Fitting a minibinder to the loops and strands of a cupin domain

The site on this ChrR-like cupin domain-containing protein from Gammaproteobacteria posed a mixed chemical problem. Its loops offered backbone groups and polar side chains, while its strands set aromatic rings among charged residues. A binder had to cover greasy surface without leaving polar groups short of partners.

Target sequence: MTPTIFNLLTVTNEPDSINWSAHAQLNRNGARIHTLFECAESAQRIALIRCDAGASAATHQHNGHETFLILDGDFEDENGIYHKGDLVIYPPGSTHAWKSSTGALIYATWGGTVTSQPPAAAFAAPAPEYDNSIYDGRHLV

Starting minibinder, 73 residues: SVADLSPAERARVAERAFEVLLAERRGGISAEEALARLARLGIDVHPSVFDPSLSEDQLRSTGRELASGRVGL

Every structure and every effect on binding here came from prediction, and none was measured. Each step made replacements in the best binder so far, the incumbent, and was judged against it.

With phenylalanine in place of the binder's Val45, predicted affinity was much lower. Valine had rested against the target's Ala24 and Gln25, which the ring only grazed, and the binder's Val71 lost its backbone hydrogen bond to the target's Arg45. The ring was probably too bulky for this spot. The starting design remained the incumbent.

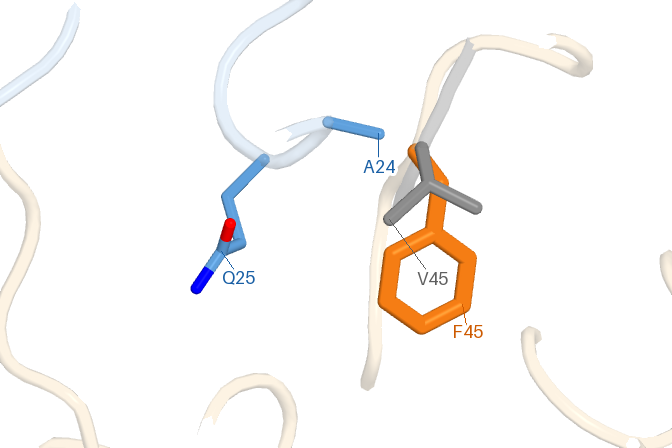
Phenylalanine in place of Val45 beside the target's Ala24 and Gln25, with the old side chain gray, the new one orange and target residues blue. Throughout, dashed lines are the polar contacts of just the one model drawn; the discussion ignores those that don't recur across predictions.

Proline in place of Val71 improved predicted binding and was carried forward. Valine had packed against the target's Gln25, Leu26 and Val114, whereas proline made little contact. Elsewhere, the binder's Glu65 gained a salt bridge to the target's Arg45, and both Glu65 and Leu73 gained hydrogen bonds to the target's His23. Proline restricts the backbone, so it may have helped by positioning its neighbors.

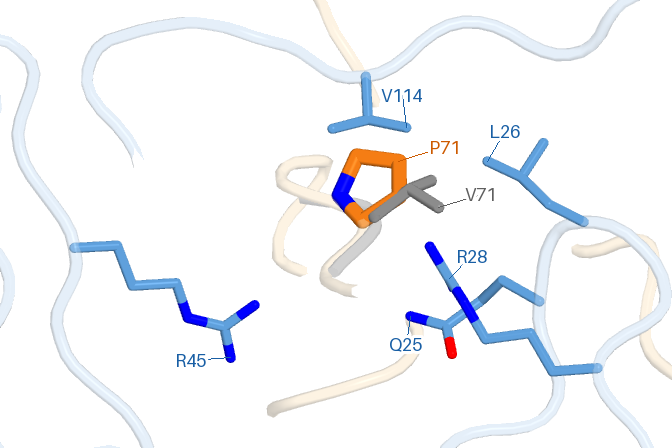
Proline in place of Val71, with the target's Gln25, Leu26, Arg45 and Val114.

Swapping in asparagine for His46 and glutamine for Leu73 left a much weaker binder in the model. Asparagine found hydrogen bonds along the target's loop but lost histidine's backbone pairing with Ala24. Glutamine gave up leucine's hydrophobic pocket, formed by the target's Ile49, Phe68, Phe75, Trp98 and Ile106, and lay against Trp110 instead. Either loss could have been costly.

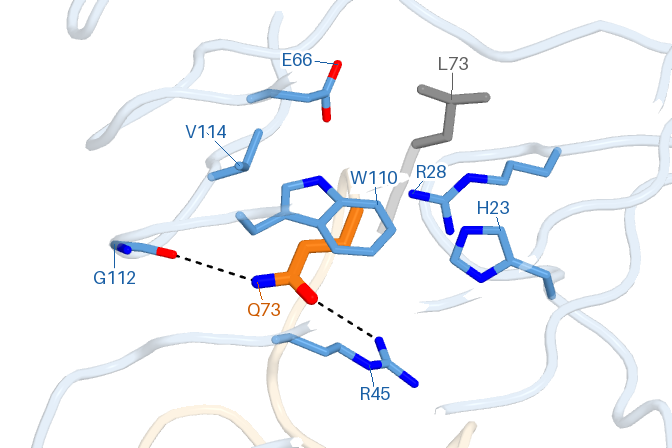
Glutamine in place of Leu73, with the target's His23, Arg28, Glu66 and Trp110.

With lysine in place of Arg70 and isoleucine in place of Leu73, the binder showed a predicted gain in affinity and became the incumbent. Lysine kept the salt bridge to the target's Glu38 and added packing against its Arg45. Isoleucine retained most of the pocket contacts and the backbone hydrogen bonds to the target's His23, His60 and Trp98. Both preserved the existing chemistry, and neither could be credited alone.

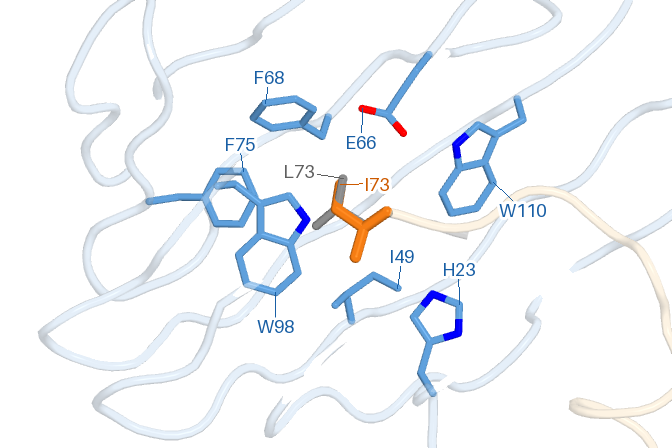
Isoleucine in place of Leu73, with the target's Ile49, Phe68, Phe75 and Trp98.

The variant with leucine in place of Ile43 came out about level in predicted affinity and was not kept. Neither side chain touched the target consistently, which probably explained the indifference.

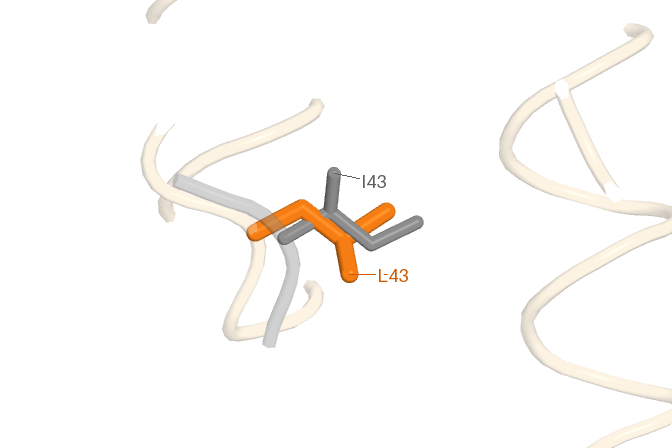
Leucine in place of Ile43, with no target residue near enough to draw.

After aspartate in place of His46 and glycine in place of Pro71, computed affinity fell sharply. Aspartate kept the backbone pairing with the target's Ala24 but lost histidine's packing on Asn27 and Arg28. Glycine lost the contact that proline by then made with the target's Trp110, and presumably loosened the binder's tail. Their separate costs were unknown.

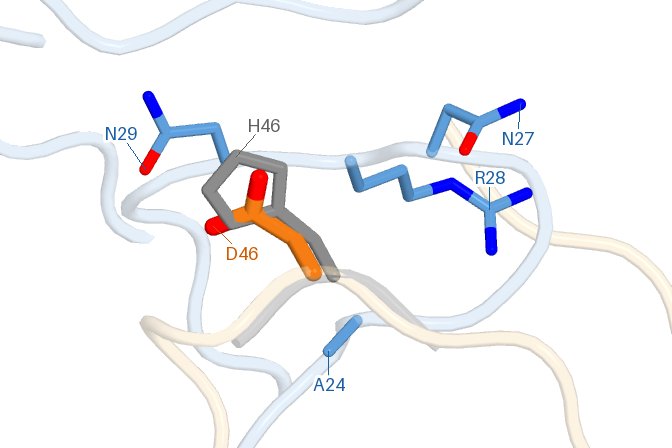
Aspartate in place of His46, with the target's Ala24, Asn27, Arg28 and Asn29.

Asparagine in place of Ser61, together with valine in place of Pro71, weakened predicted binding. Serine had hydrogen-bonded to the target's Ser21; asparagine held it through the backbone and reached Asn19. Valine recovered its packing on the target's Leu26 and Val114 but lacked proline's contact with Trp110. The result fitted a preference for proline, though asparagine may have contributed.

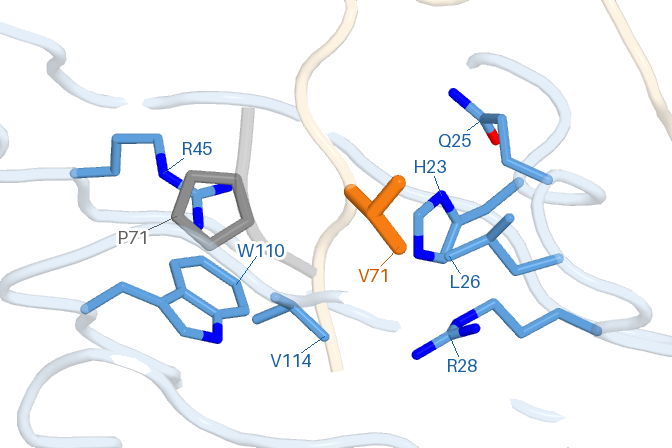
Valine in place of Pro71, with the target's Leu26, Arg45, Trp110 and Val114.

Putting methionine in place of Val45 and leucine in place of Ser48 made the binder far weaker in prediction. Methionine touched the target's Ala24 but no longer Gln25. Leucine lacked the hydroxyl with which serine had bonded to the target's backbone at Arg28 and Gly30. The binder's His46 also lost its pairing with Ala24, suggesting that the larger side chains had unseated this loop.

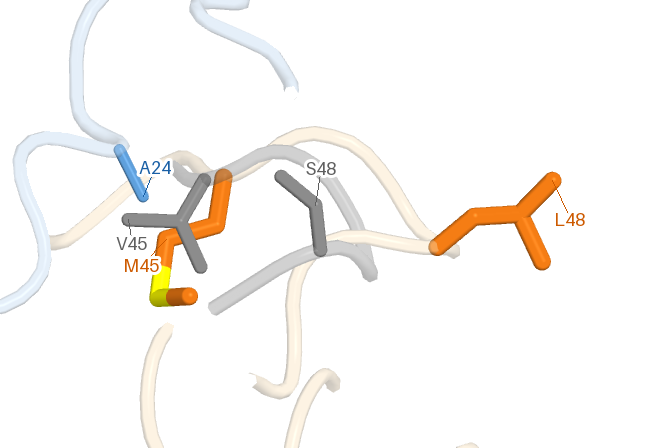
Methionine in place of Val45 and leucine in place of Ser48 near the target's Ala24, with the old binder overlaid on the new pose.

With glutamate in place of Asp44 and isoleucine in place of Leu66, the binder was expected to roughly match the incumbent, which stayed. Either acid only brushed the target's loop from Ala24 to Leu26, and isoleucine packed on its Gln25 as leucine had.

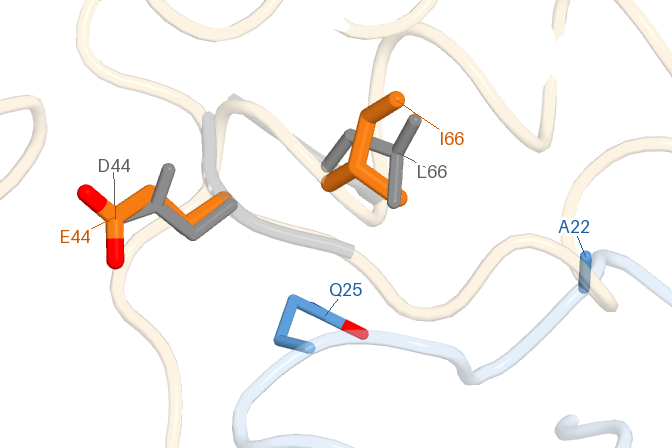
Glutamate in place of Asp44 and isoleucine in place of Leu66, with the target's Ala22 and Gln25.

The variant with leucine in place of Ile43 and phenylalanine in place of Leu54 brought a predicted gain and became the incumbent. The ring kept leucine's contacts with the target's Trp20 and Ala22 and extended to Ser21 and Arg32, neighbors that could suit a flat aromatic face. The binder's loop shifted too: Leu43 now packed on the target's Gln25, Asp44 formed backbone hydrogen bonds with Gln25 and Leu26, and Val45 lost its packing. Leu43 alone had made little difference, which pointed to phenylalanine or to the combination.

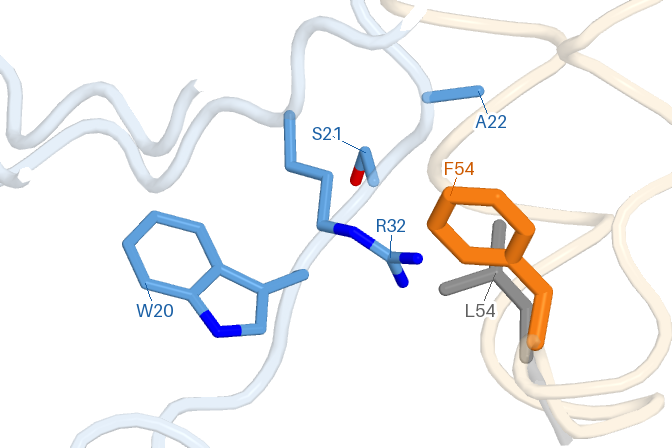
Phenylalanine in place of Leu54, with the target's Trp20, Ser21, Ala22 and Arg32.

After tryptophan in place of Asp44 and threonine in place of Val49, predicted affinity was far lower. Tryptophan lost aspartate's backbone hydrogen bonds to the target's Gln25, Leu26 and Asn27. The more polar threonine scarcely met the target's Ala22 and Ala24, where valine had packed. Both replacements seemed to loosen the hold on the same loop.

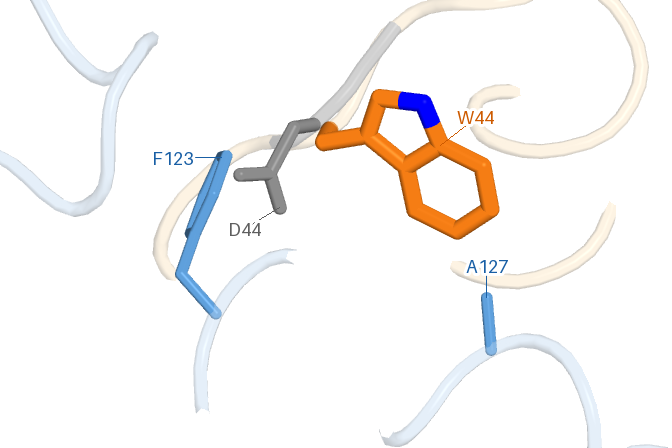
Tryptophan in place of Asp44 near the target's Phe123 and Ala127, with the old binder overlaid on the new pose.

Methionine in place of Leu66 weakened modelled binding. Leucine had packed on the target's Ala24 and Gln25, while methionine only skimmed Gln25, and the binder's Leu43 and Asp44 lost contacts nearby. Since isoleucine had been tolerated earlier, a compact, branched side chain seemed to fit better than a long, flexible one.

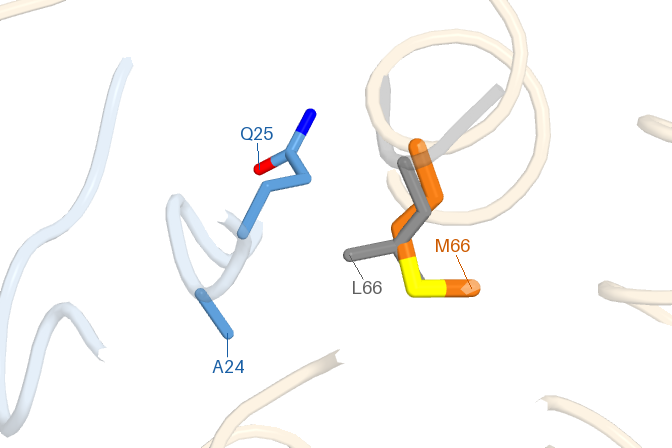
Methionine in place of Leu66, with the target's Ala24 and Gln25.

Swapping in isoleucine for Ser48 left a weaker binder by prediction. It packed on the target's Gly30 and Arg32 but gave up serine's hydrogen bond to the Gly30 backbone, and the binder's Val49 came away from the target's Ala24. As with leucine earlier, a hydrocarbon appeared a poor substitute for the small hydroxyl.

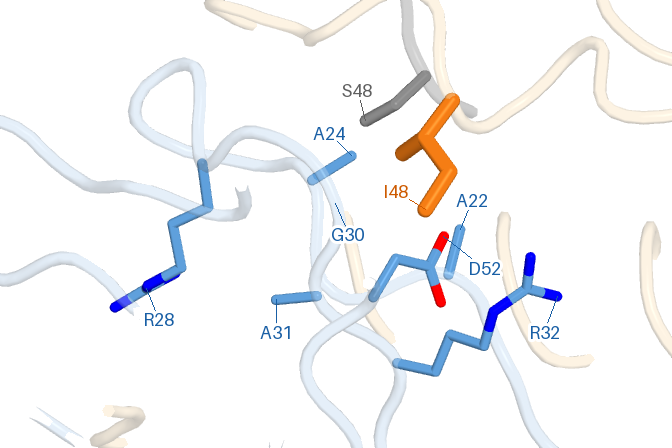
Isoleucine in place of Ser48, with the target's Ala24, Gly30 and Arg32.

With glutamate in place of Asp44, the binder showed near parity in computed affinity, and aspartate was retained. The backbone hydrogen bonds to the target's Gln25, Leu26 and Asn27 all survived, and added packing on Asn27 brought no evident benefit.

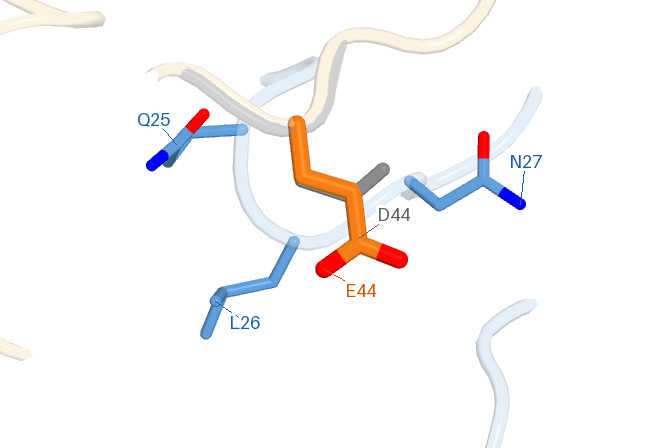
Glutamate in place of Asp44, with the target's Gln25, Leu26 and Asn27.

The variant with tyrosine in place of Asp44 and serine in place of Glu65 suffered a large predicted loss. Tyrosine, like tryptophan, lost the backbone bonds to the target's loop. Serine gained a backbone hydrogen bond to the target's Gln25 but forfeited glutamate's salt bridge to Arg45, hydrogen bond to His23 and packing on Ile33. Either replacement might have been responsible.

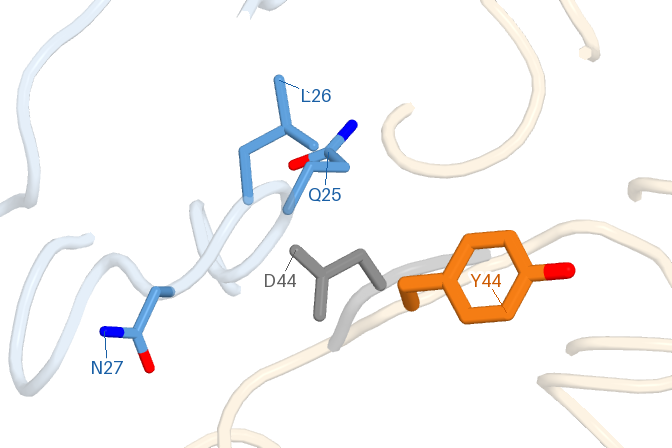
Tyrosine in place of Asp44, with the target's Gln25, Leu26 and Asn27.

After isoleucine in place of both Glu65 and Lys70, expected affinity dropped steeply. The isoleucines still packed on the target's Ile33 and Arg45, respectively, but the salt bridges to its Arg45 and Glu38 vanished, as did the hydrogen bond from position 65 to His23. Packing apparently could not compensate for leaving those charges without binder partners.

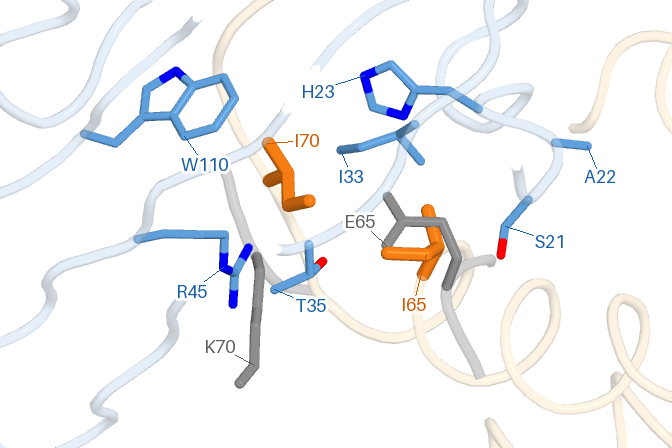
Isoleucine in place of Glu65 and Lys70, with the target's His23, Ile33 and Arg45.

Serine in place of Asp44, with tryptophan in place of Val45, greatly weakened predicted binding. Tryptophan packed on the target's Ala24, which valine now hardly touched, but serine lost the backbone bonds from Gln25 to Asn27. Serine's small size suggested that crowding at 44 was not the cause; the missing acid or the bulk at 45 may have been.

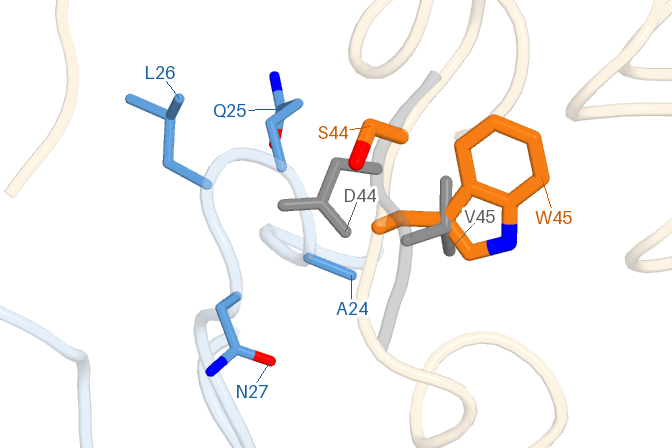
Serine in place of Asp44 and tryptophan in place of Val45, with the target's Ala24, Gln25, Leu26 and Asn27.

Swapping in threonine for Ile73 left a far weaker binder in the model. Threonine kept most of the backbone hydrogen bonds and still touched the target's Ile49 and Trp98, but lost Phe68 and Phe75. The binder's Leu43 and Asp44 also shed contacts. Smaller and more polar, threonine probably filled the pocket poorly, in line with the earlier glutamine variant.

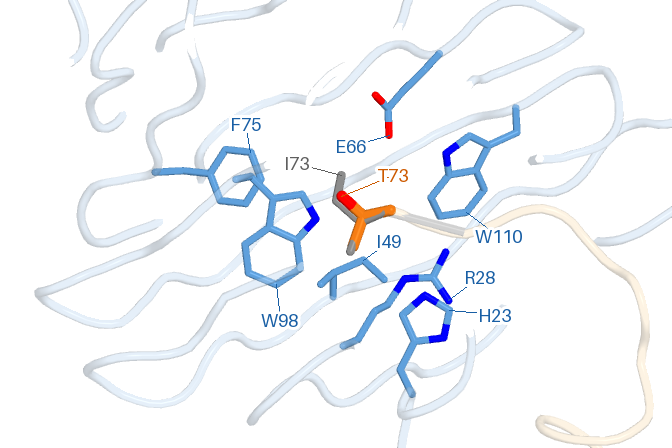
Threonine in place of Ile73, with the target's Ile49, Phe75 and Trp98.

The best design overall therefore carried Leu43, Phe54, Lys70, Pro71 and Ile73. It was predicted to bind far better than the start, with a confidently modelled interface.

Final sequence: SVADLSPAERARVAERAFEVLLAERRGGISAEEALARLARLGLDVHPSVFDPSFSEDQLRSTGRELASGKPGI

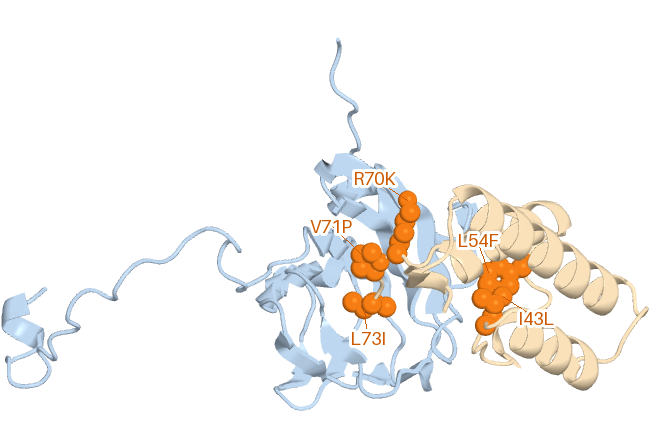
The final complex, with the target pale blue, the binder pale orange and side chains differing from the start as orange spheres.

The predictions favored a binder whose tail placed isoleucine or leucine at 73 among the target's Ile49, Phe68, Phe75 and Trp98, with proline at 71. They favored complementary charges nearby: glutamate at 65 for the target's Arg45 and His23, and lysine or arginine at 70 for its Glu38. Along the target's loop, the preferred binder had phenylalanine at 54 beside Trp20, a branched hydrophobic residue at 66, and serine at 48 bonding to the backbone. Leucine at 43, an acid at 44, histidine at 46 and valine at 49 completed that surface, although the evidence for them came largely from paired replacements.

The clearest things to avoid, each predicted to weaken binding on its own, were a large ring at 45, a bulky hydrocarbon at 48, methionine at 66 and a small polar residue at 73. Removing the charges at 65 and 70 together was also strongly disfavored.